RaiA is a ribosome-associated translation inhibitor, here from a Marinimicrobia bacterium. The site in question is a mostly helical surface, where aromatic and aliphatic side chains lie among charged ones.

The target sequence: MNINFTARHFRAPDDLRDYAKDAVVRFEKHFDRIDQCEIVMLHENSVFMTEINLHIPQHDLYAKSSSPNGFKSIQGCIDKISSQIVKIVDQWKKHR

The starting design, a 64-residue minibinder: MLSAKEARKELRDFLINEYGVTEEAIKDSGFFNAYILYYMIGTPIEEAAEDFVERLEEMRALEQ

Folding the sequences together gives this model.
């Protein structure tokens, strides 16, 4: 799995960058079908906006989340992507 | 494998009943859906719940 983190127009602290990568690694620990993950973060007007593009077999998933707390903006994206995968997995169970 | 609806209900109820986590804490966590997924795909409920609680504590520490 390739994880790419980009901070646009600001310098992300090491602990924030590491948290973002670790969040995806923790997610892959339980769901191991990830081909690529792209994380883009902006920081404007004291608000972090995180975008995540997650590429899994036959699906490209996207989420965006904003928070004054950069860690929460990252986790919000993971939660939204998790919700999308929950729906996909639910459909696998209900094949007919 | 559990349906999404079953997994959500069972994990939520387990957290409330066994760990005393409030429904508001679950809703406000911003990461409950990941744990629903983990439970759906085979993570034991006790493990998923413990990891969720540890994550809540971790996030609160990061807010300090």
């Amino acid at each position: 799995m390739n994880i790419n983190f980009t901070a646009r127009h600001f310098r992300a602290p090491d602990d924030l960058r590491d948290y973002a990568k670790d969040a995806v690694v923790r997610f892959e620990k339980h769901f191991d079908r990830i081909d690529q993950c792209e994380i883009v973060m902006l920081h404007e007007n004291s608000v972090f906006m995180t975008e995540i593009n997650l590429h899994i077999p036959q699906h490209d998933l996207y989420a965006k989340s904003s928070s004054p707390n950069g860690f929460k903006s990252i986790q919000g994206c993971i939660d939204k992507i998790s919700s999308q995968i929950v729906k996909i997995v639910d459909q696998w169970k209900k094949h007919r | 494998m559990l349906s999404a609806k079953e997994a959500r209900k069972e994990l939520r109820d387990f957290l409330i009943n066994e760990y005393g986590v409030t429904e508001e804490a679950i809703k406000d966590s911003g990461f409950f859906n990941a744990y629903i997924l983990y439970y759906m795909i085979g993570t034991p409920i006790e493990e998923a719940a413990e990891d969720f609680v540890e994550r809540l504590e971790e996030m609160r520490a990061l807010e300090q």

Nothing here has been measured: all structures and effects on binding are computed.

The binder's helix 3 lies against RaiA's Phe27, Ile85 and Val86. Helix 4 reaches the target's Tyr19, Arg26 and Phe71, and the N-terminus sits by its Asp90 and Lys93. Each variant mutates the reference, meaning the best binder so far.

The first variant pairs Phe31→His, in a binder loop touching RaiA's Gln75, with Glu58→Asp, at a helix 4 salt bridge to its Arg26. The predicted effect on affinity is neutral. Histidine keeps the Gln75 contact, while the shorter aspartate loses the bridge, which appears dispensable here. The reference stays.

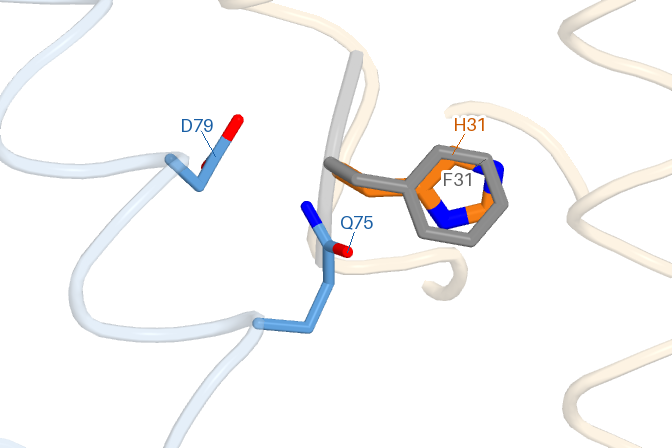
Phe31→His beside target Gln75 and Asp79, with the old side chain gray, the new one orange and target residues blue. In every panel, a dashed line is a polar contact in that particular model; the discussion ignores those that don't recur across predictions.

Tyr38 on helix 3 rests against RaiA's Phe27 and His30, and Leu62 on helix 4 against its Tyr19 and Phe71. If we introduce Tyr38→His and Leu62→Glu, we see looser predicted binding. His38 keeps only the His30 contact and Glu62 merely grazes Phe71, so lost aromatic packing is a likely cause.

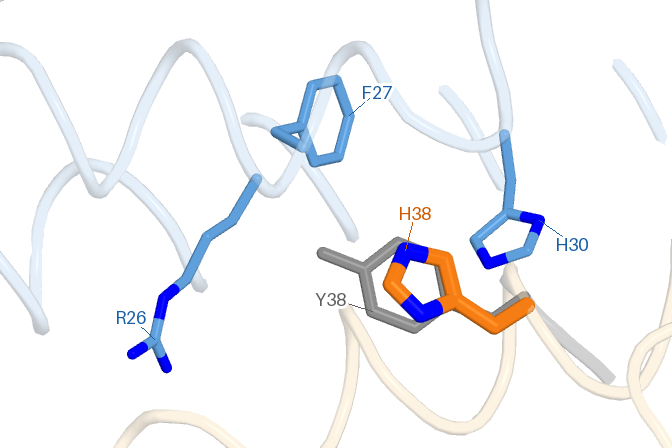
Tyr38→His with target Arg26, Phe27 and His30.

Ala4→Leu enlarges a helix 1 residue whose backbone hydrogen-bonds to RaiA's Asp90, and Leu37→Val shortens a helix 3 residue lying against its Phe27, Ile85 and Val86. The pair seems to diminish predicted affinity sharply. No reliable bound arrangement emerges, leaving no contacts to explain why.

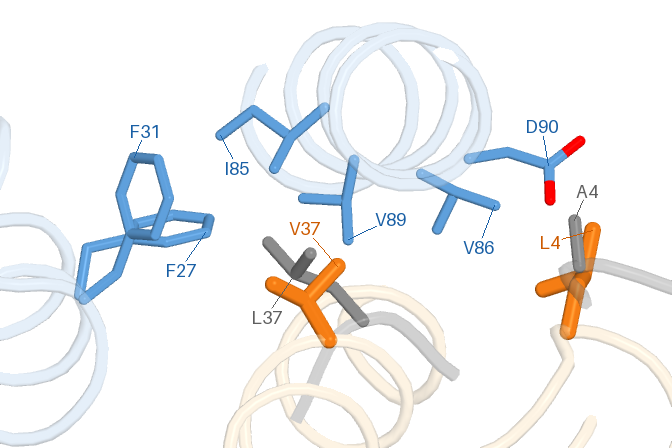
Leu37→Val and Ala4→Leu with target Phe27, Ile85, Val86 and Asp90.

Next come Leu2→Val, at a loop residue brushing RaiA's Lys93, and Glu58→Thr, at the bridge to its Arg26. The computed verdict is affinity-neutral. Val2 remains peripheral and Thr58 finds no lasting partner, again suggesting that this design can spare the bridge. Neither is kept.

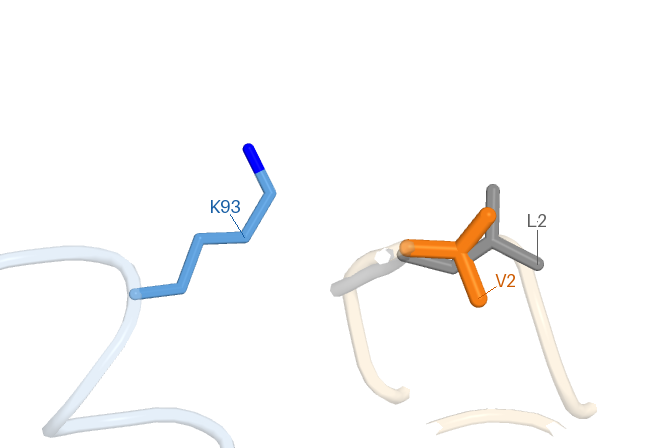
Leu2→Val near target Lys93.

The binder's Phe31 touches target Gln75, and its Leu62 touches target Tyr19 and Phe71. With Phe31→Lys and Leu62→Met, we can expect steady binding. Both replacements preserve those contacts, probably because their long chains offer enough nonpolar surface. The reference is unchanged.

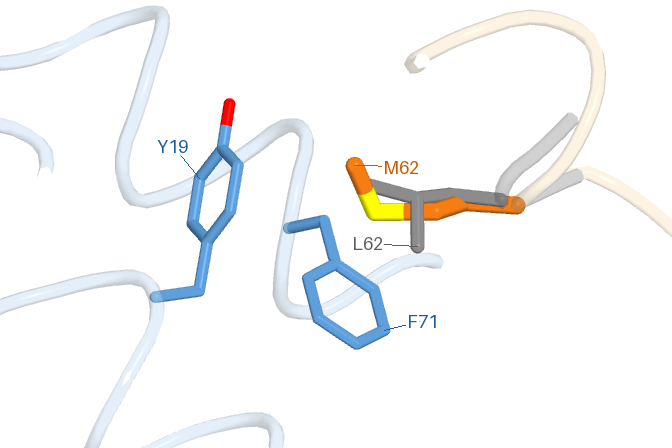
Leu62→Met with target Tyr19 and Phe71.

Loop residue Thr43 hydrogen-bonds to RaiA's His30, while Arg55 on helix 4 bonds to its Tyr19 and lies against its like-charged Arg26. Thr43→Val with Arg55→His seems to enhance modelled affinity, and this becomes the reference. Val43 now packs against His30, which also gains a hydrogen bond from binder Asp51, and His55 bonds to Arg26. Binder Ala34 also meets target Phe27. These gains may outweigh a few contacts lost elsewhere, though neither mutation can take sole credit.

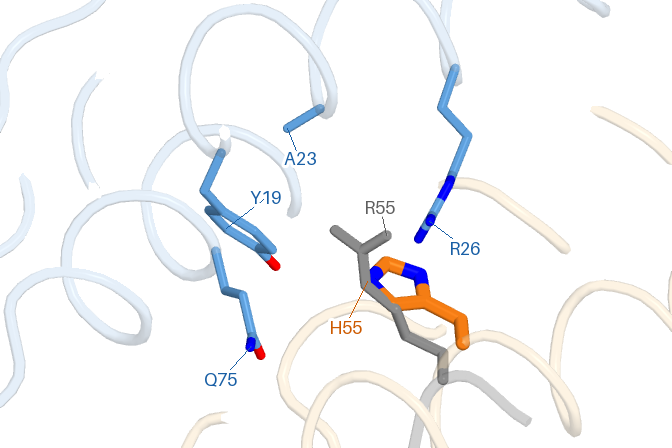
Arg55→His among target Tyr19, Arg26 and Gln75.

Asn33→Leu replaces a helix 3 residue that hydrogen-bonds to RaiA's Asp79 through both backbone and side chain. Leu37→Glu replaces one now nestled among the target's Phe27, Phe31, Ile85 and Val89. The prediction is strongly affinity-reducing, with no dependable placement of the binder. Losing a hydrogen bond and burying a charge are both plausible causes.

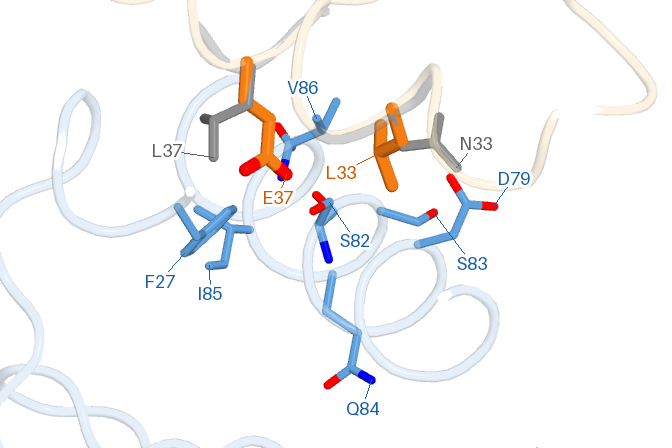
Leu37→Glu and Asn33→Leu, overlaid on the reference pose, with target Phe27, Asp79 and Ile85.

Ala4 sits on RaiA's Asp90, Tyr38 on its Phe27 and His30, and His55 on its Arg26. If we introduce Ala4→Ser, Tyr38→Phe and His55→Lys, we see tighter predicted binding, and all three carry forward. Ser4 adds a side-chain hydrogen bond to Asp90, and Phe38 keeps the ring contacts without a hydroxyl. Lys55 bonds to target Tyr19 and leans on Gln75, despite the nearby positive charge of Arg26. Binder Glu58 also bonds to Tyr19, so a richer polar network may explain the gain.

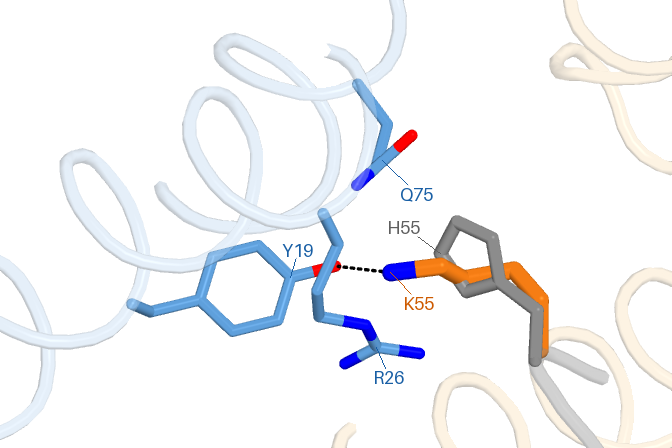
His55→Lys among target Tyr19, Arg26 and Gln75.

Met1→Tyr changes the terminal residue touching RaiA's Val89, and Phe38→Thr removes the ring against its Phe27 and His30. Together they seem to cut predicted affinity greatly. Neither new residue holds a contact, and the binder shifts, losing Asn33's backbone bond to target Asp79. One or both old side chains probably help seat it.

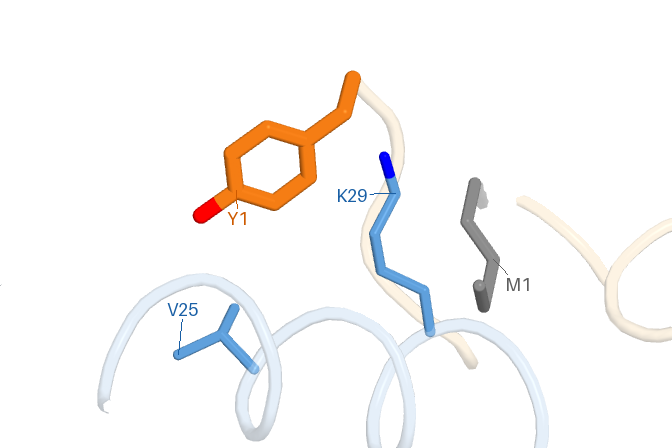
Met1→Tyr, with the reference binder overlaid on the variant's pose, near target Val25 and Lys29.

Asp51→Glu lengthens the helix 4 acid bonded to RaiA's His30, while Glu63→Ala removes a loop salt bridge to its Lys72. The computed verdict is affinity-enhancing, making this the reference. Glu51 keeps the hydrogen bond, packs against His30 and forms a salt bridge with target Lys29, while Ala63 only skims target Asn69. The extra methylene plausibly supplies the reach for a more useful bridge.

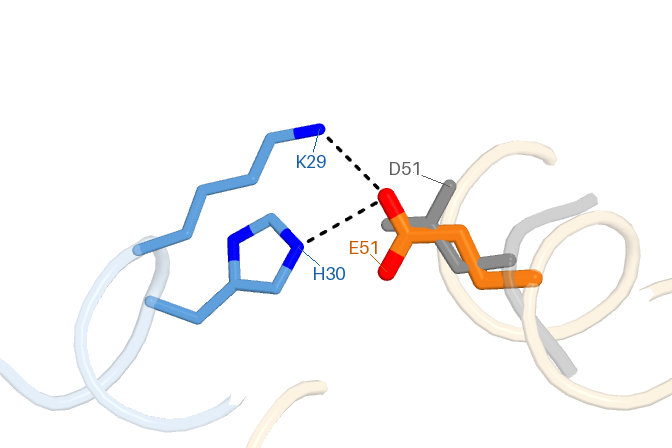
Asp51→Glu with target Lys29 and His30.

On helix 3, Asn33 bonds to RaiA's Asp79 and Met40 covers its Val86 and Val89. With Asn33→Asp and Met40→Ile, we can expect much looser binding. Asp33 gains a hydrogen bond to target Ser83 but puts a negative charge beside Asp79, and Ile40 misses Val89. Repulsion and thinner packing may both contribute.

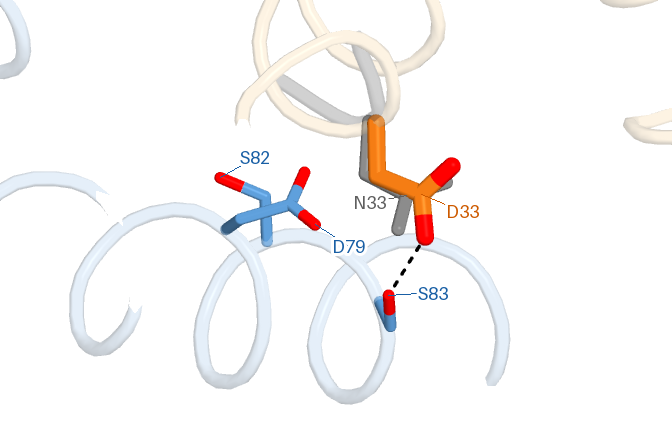
Asn33→Asp with target Asp79, Ser82 and Ser83.

Ser3→Tyr alters a loop residue at the fringe of RaiA's Asp90 and Lys93, and Glu51→Asn alters the partner of its Lys29 and His30. The pair seems to diminish modelled affinity severely. The complex is too uncertain to read contacts from, although a neutral amide could not keep the salt bridge.

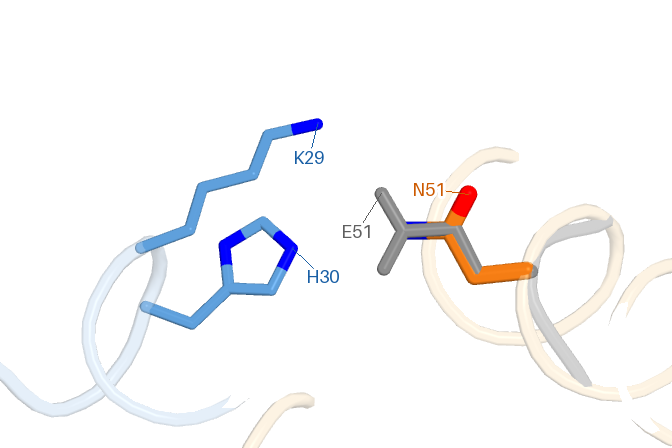
Glu51→Asn, overlaid on the reference pose, with target Lys29 and His30.

Glu51→Asp shortens that same acid, alongside Leu62→Gln at RaiA's Tyr19 and Phe71. The prediction is a large loss of affinity. Asp51 still bonds to target His30 but loses Lys29, and binder Glu58 lets go of Tyr19. Gln62 touches both rings, though its amide may suit them less well than leucine does.

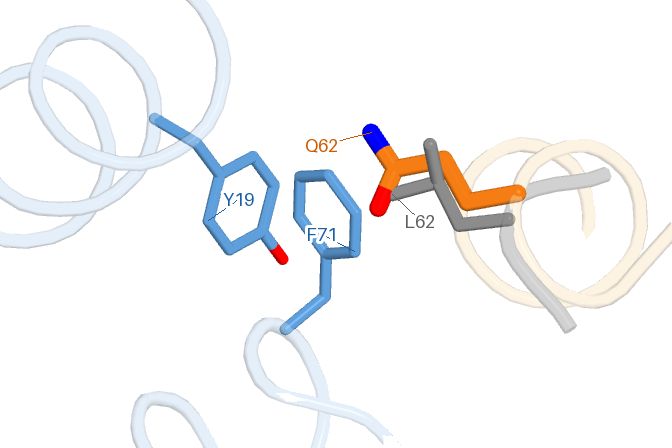
Leu62→Gln with target Tyr19 and Phe71.

Ser4 bonds to RaiA's Asp90, and Lys55 to its Tyr19. If we restore the starting residues with Ser4→Ala and Lys55→Arg, predicted binding loosens. Ala4 gives up the side-chain bond, and Arg55 bonds to target Gln75 instead while pressing against the like-charged Arg26. Binder Glu58 loses Tyr19 too, which supports a role for this polar network.

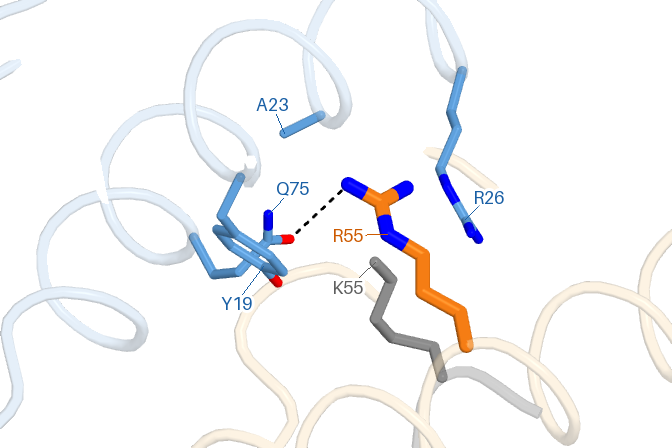
Lys55→Arg among target Tyr19, Arg26 and Gln75.

Glu51→Asp, at RaiA's Lys29 and His30, now comes with Glu58→Lys, at its Tyr19 and Arg26. This seems to reduce computed affinity steeply. Both salt bridges vanish, and Lys58 only brushes target Asp22. The shorter acid is again a suspect, but reversing a charge near Arg26 could also cost.

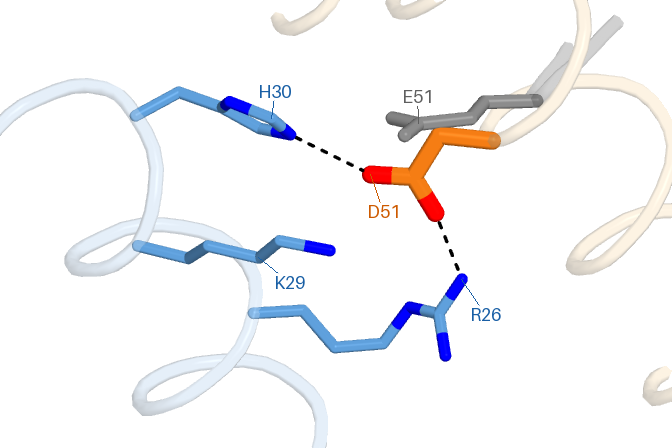
Glu51→Asp with target Arg26, Lys29 and His30.

Phe38→Asn replaces the ring on RaiA's Phe27 and His30, and Glu51→Lys reverses the charge facing its Lys29. The modelled effect is strongly affinity-reducing. Asn38 hydrogen-bonds to His30, but Lys51 has no stable partner, and binder Ala34 and Leu37 both leave Phe27. The hydrophobic center appears to loosen as the salt bridge goes.

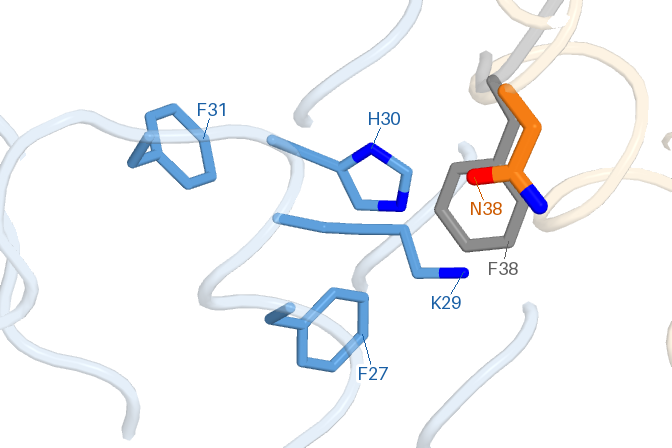
Phe38→Asn with target Phe27, Lys29, His30 and Phe31.

On helix 3, Ile36 scarcely reaches RaiA's Val86, while Phe38 lies on its Phe27 and His30. With Ile36→Val and Phe38→Asp, we can expect far looser binding. Val36 makes no lasting contact, and Asp38 forms salt bridges with target Arg26 and Lys29. Yet binder Leu37 loses the target's Phe27 and Phe31, suggesting that new charge pairs cannot repay the lost packing.

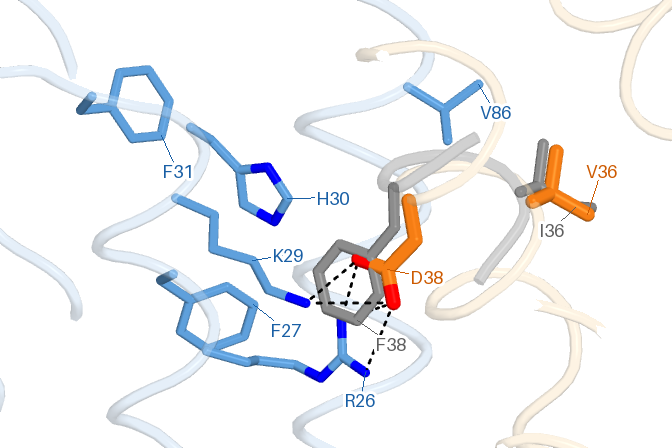
Phe38→Asp and Ile36→Val with target Arg26, Phe27, Lys29 and Val86.

Ala34→Val adds bulk on helix 3 against RaiA's Phe27, and Leu37→Ile reshapes the residue in its hydrophobic patch. The pair seems to diminish predicted affinity. Both keep their contacts, and Ile37 adds target Ser82, but binder Asn33 loses its backbone bond to target Asp79. The β-branched side chains may nudge the helix out of place.

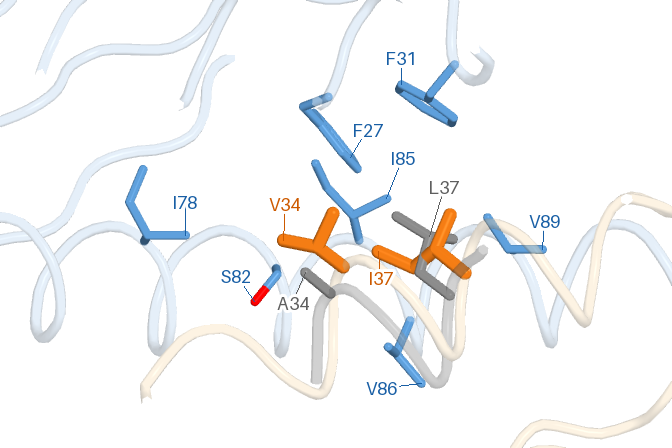
Leu37→Ile and Ala34→Val with target Phe27, Phe31, Ser82 and Ile85.

The best design overall carries Ala4→Ser, Tyr38→Phe, Thr43→Val, Asp51→Glu, Arg55→Lys and Glu63→Ala. It is predicted to bind far better than the start, with a confidently modelled interface.

Its sequence: MLSSKEARKELRDFLINEYGVTEEAIKDSGFFNAYILFYMIGVPIEEAAEEFVEKLEEMRALAQ

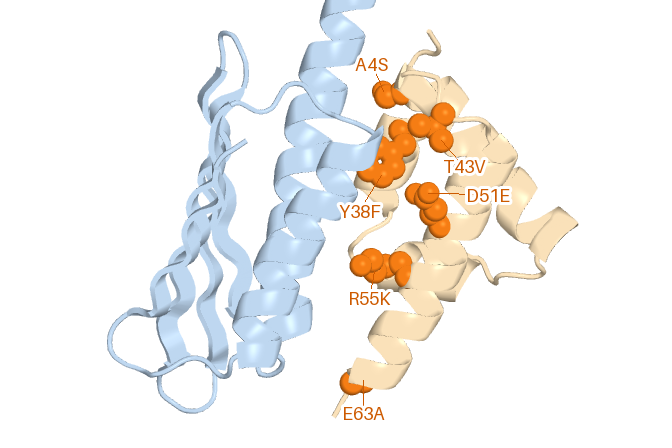
The final complex, with RaiA pale blue, the binder pale orange and side chains that differ from the start as orange spheres.

Against RaiA, the predictions favor a nonpolar center on the binder's helix 3. A small Ala34, an aromatic Phe38 and the aliphatic Leu37, Met40 and Ile41 cover the target's Phe27, Phe31, Ile85, Val86 and Val89. Binder Val43 extends the packing to target His30, and leucine or methionine at position 62 suits target Tyr19 and Phe71.

Around that center, they favor polar groups of suitable length and charge: a neutral Asn33 for RaiA's Asp79, Ser4 for its Asp90, Glu51 for its Lys29 and His30, and Lys55 with Glu58 for its Tyr19. Binder positions 2, 31 and 63 look more forgiving, as does 58 in the starting design.

Because the mutations come in groups, individual blame remains an inference. Still, the predictions argue against small polar residues at binder position 38, charge or β-branching at 37, an acid at 33, and shortening or reversing the acid at 51. They also disfavor gaining salt bridges at the expense of the hydrophobic center.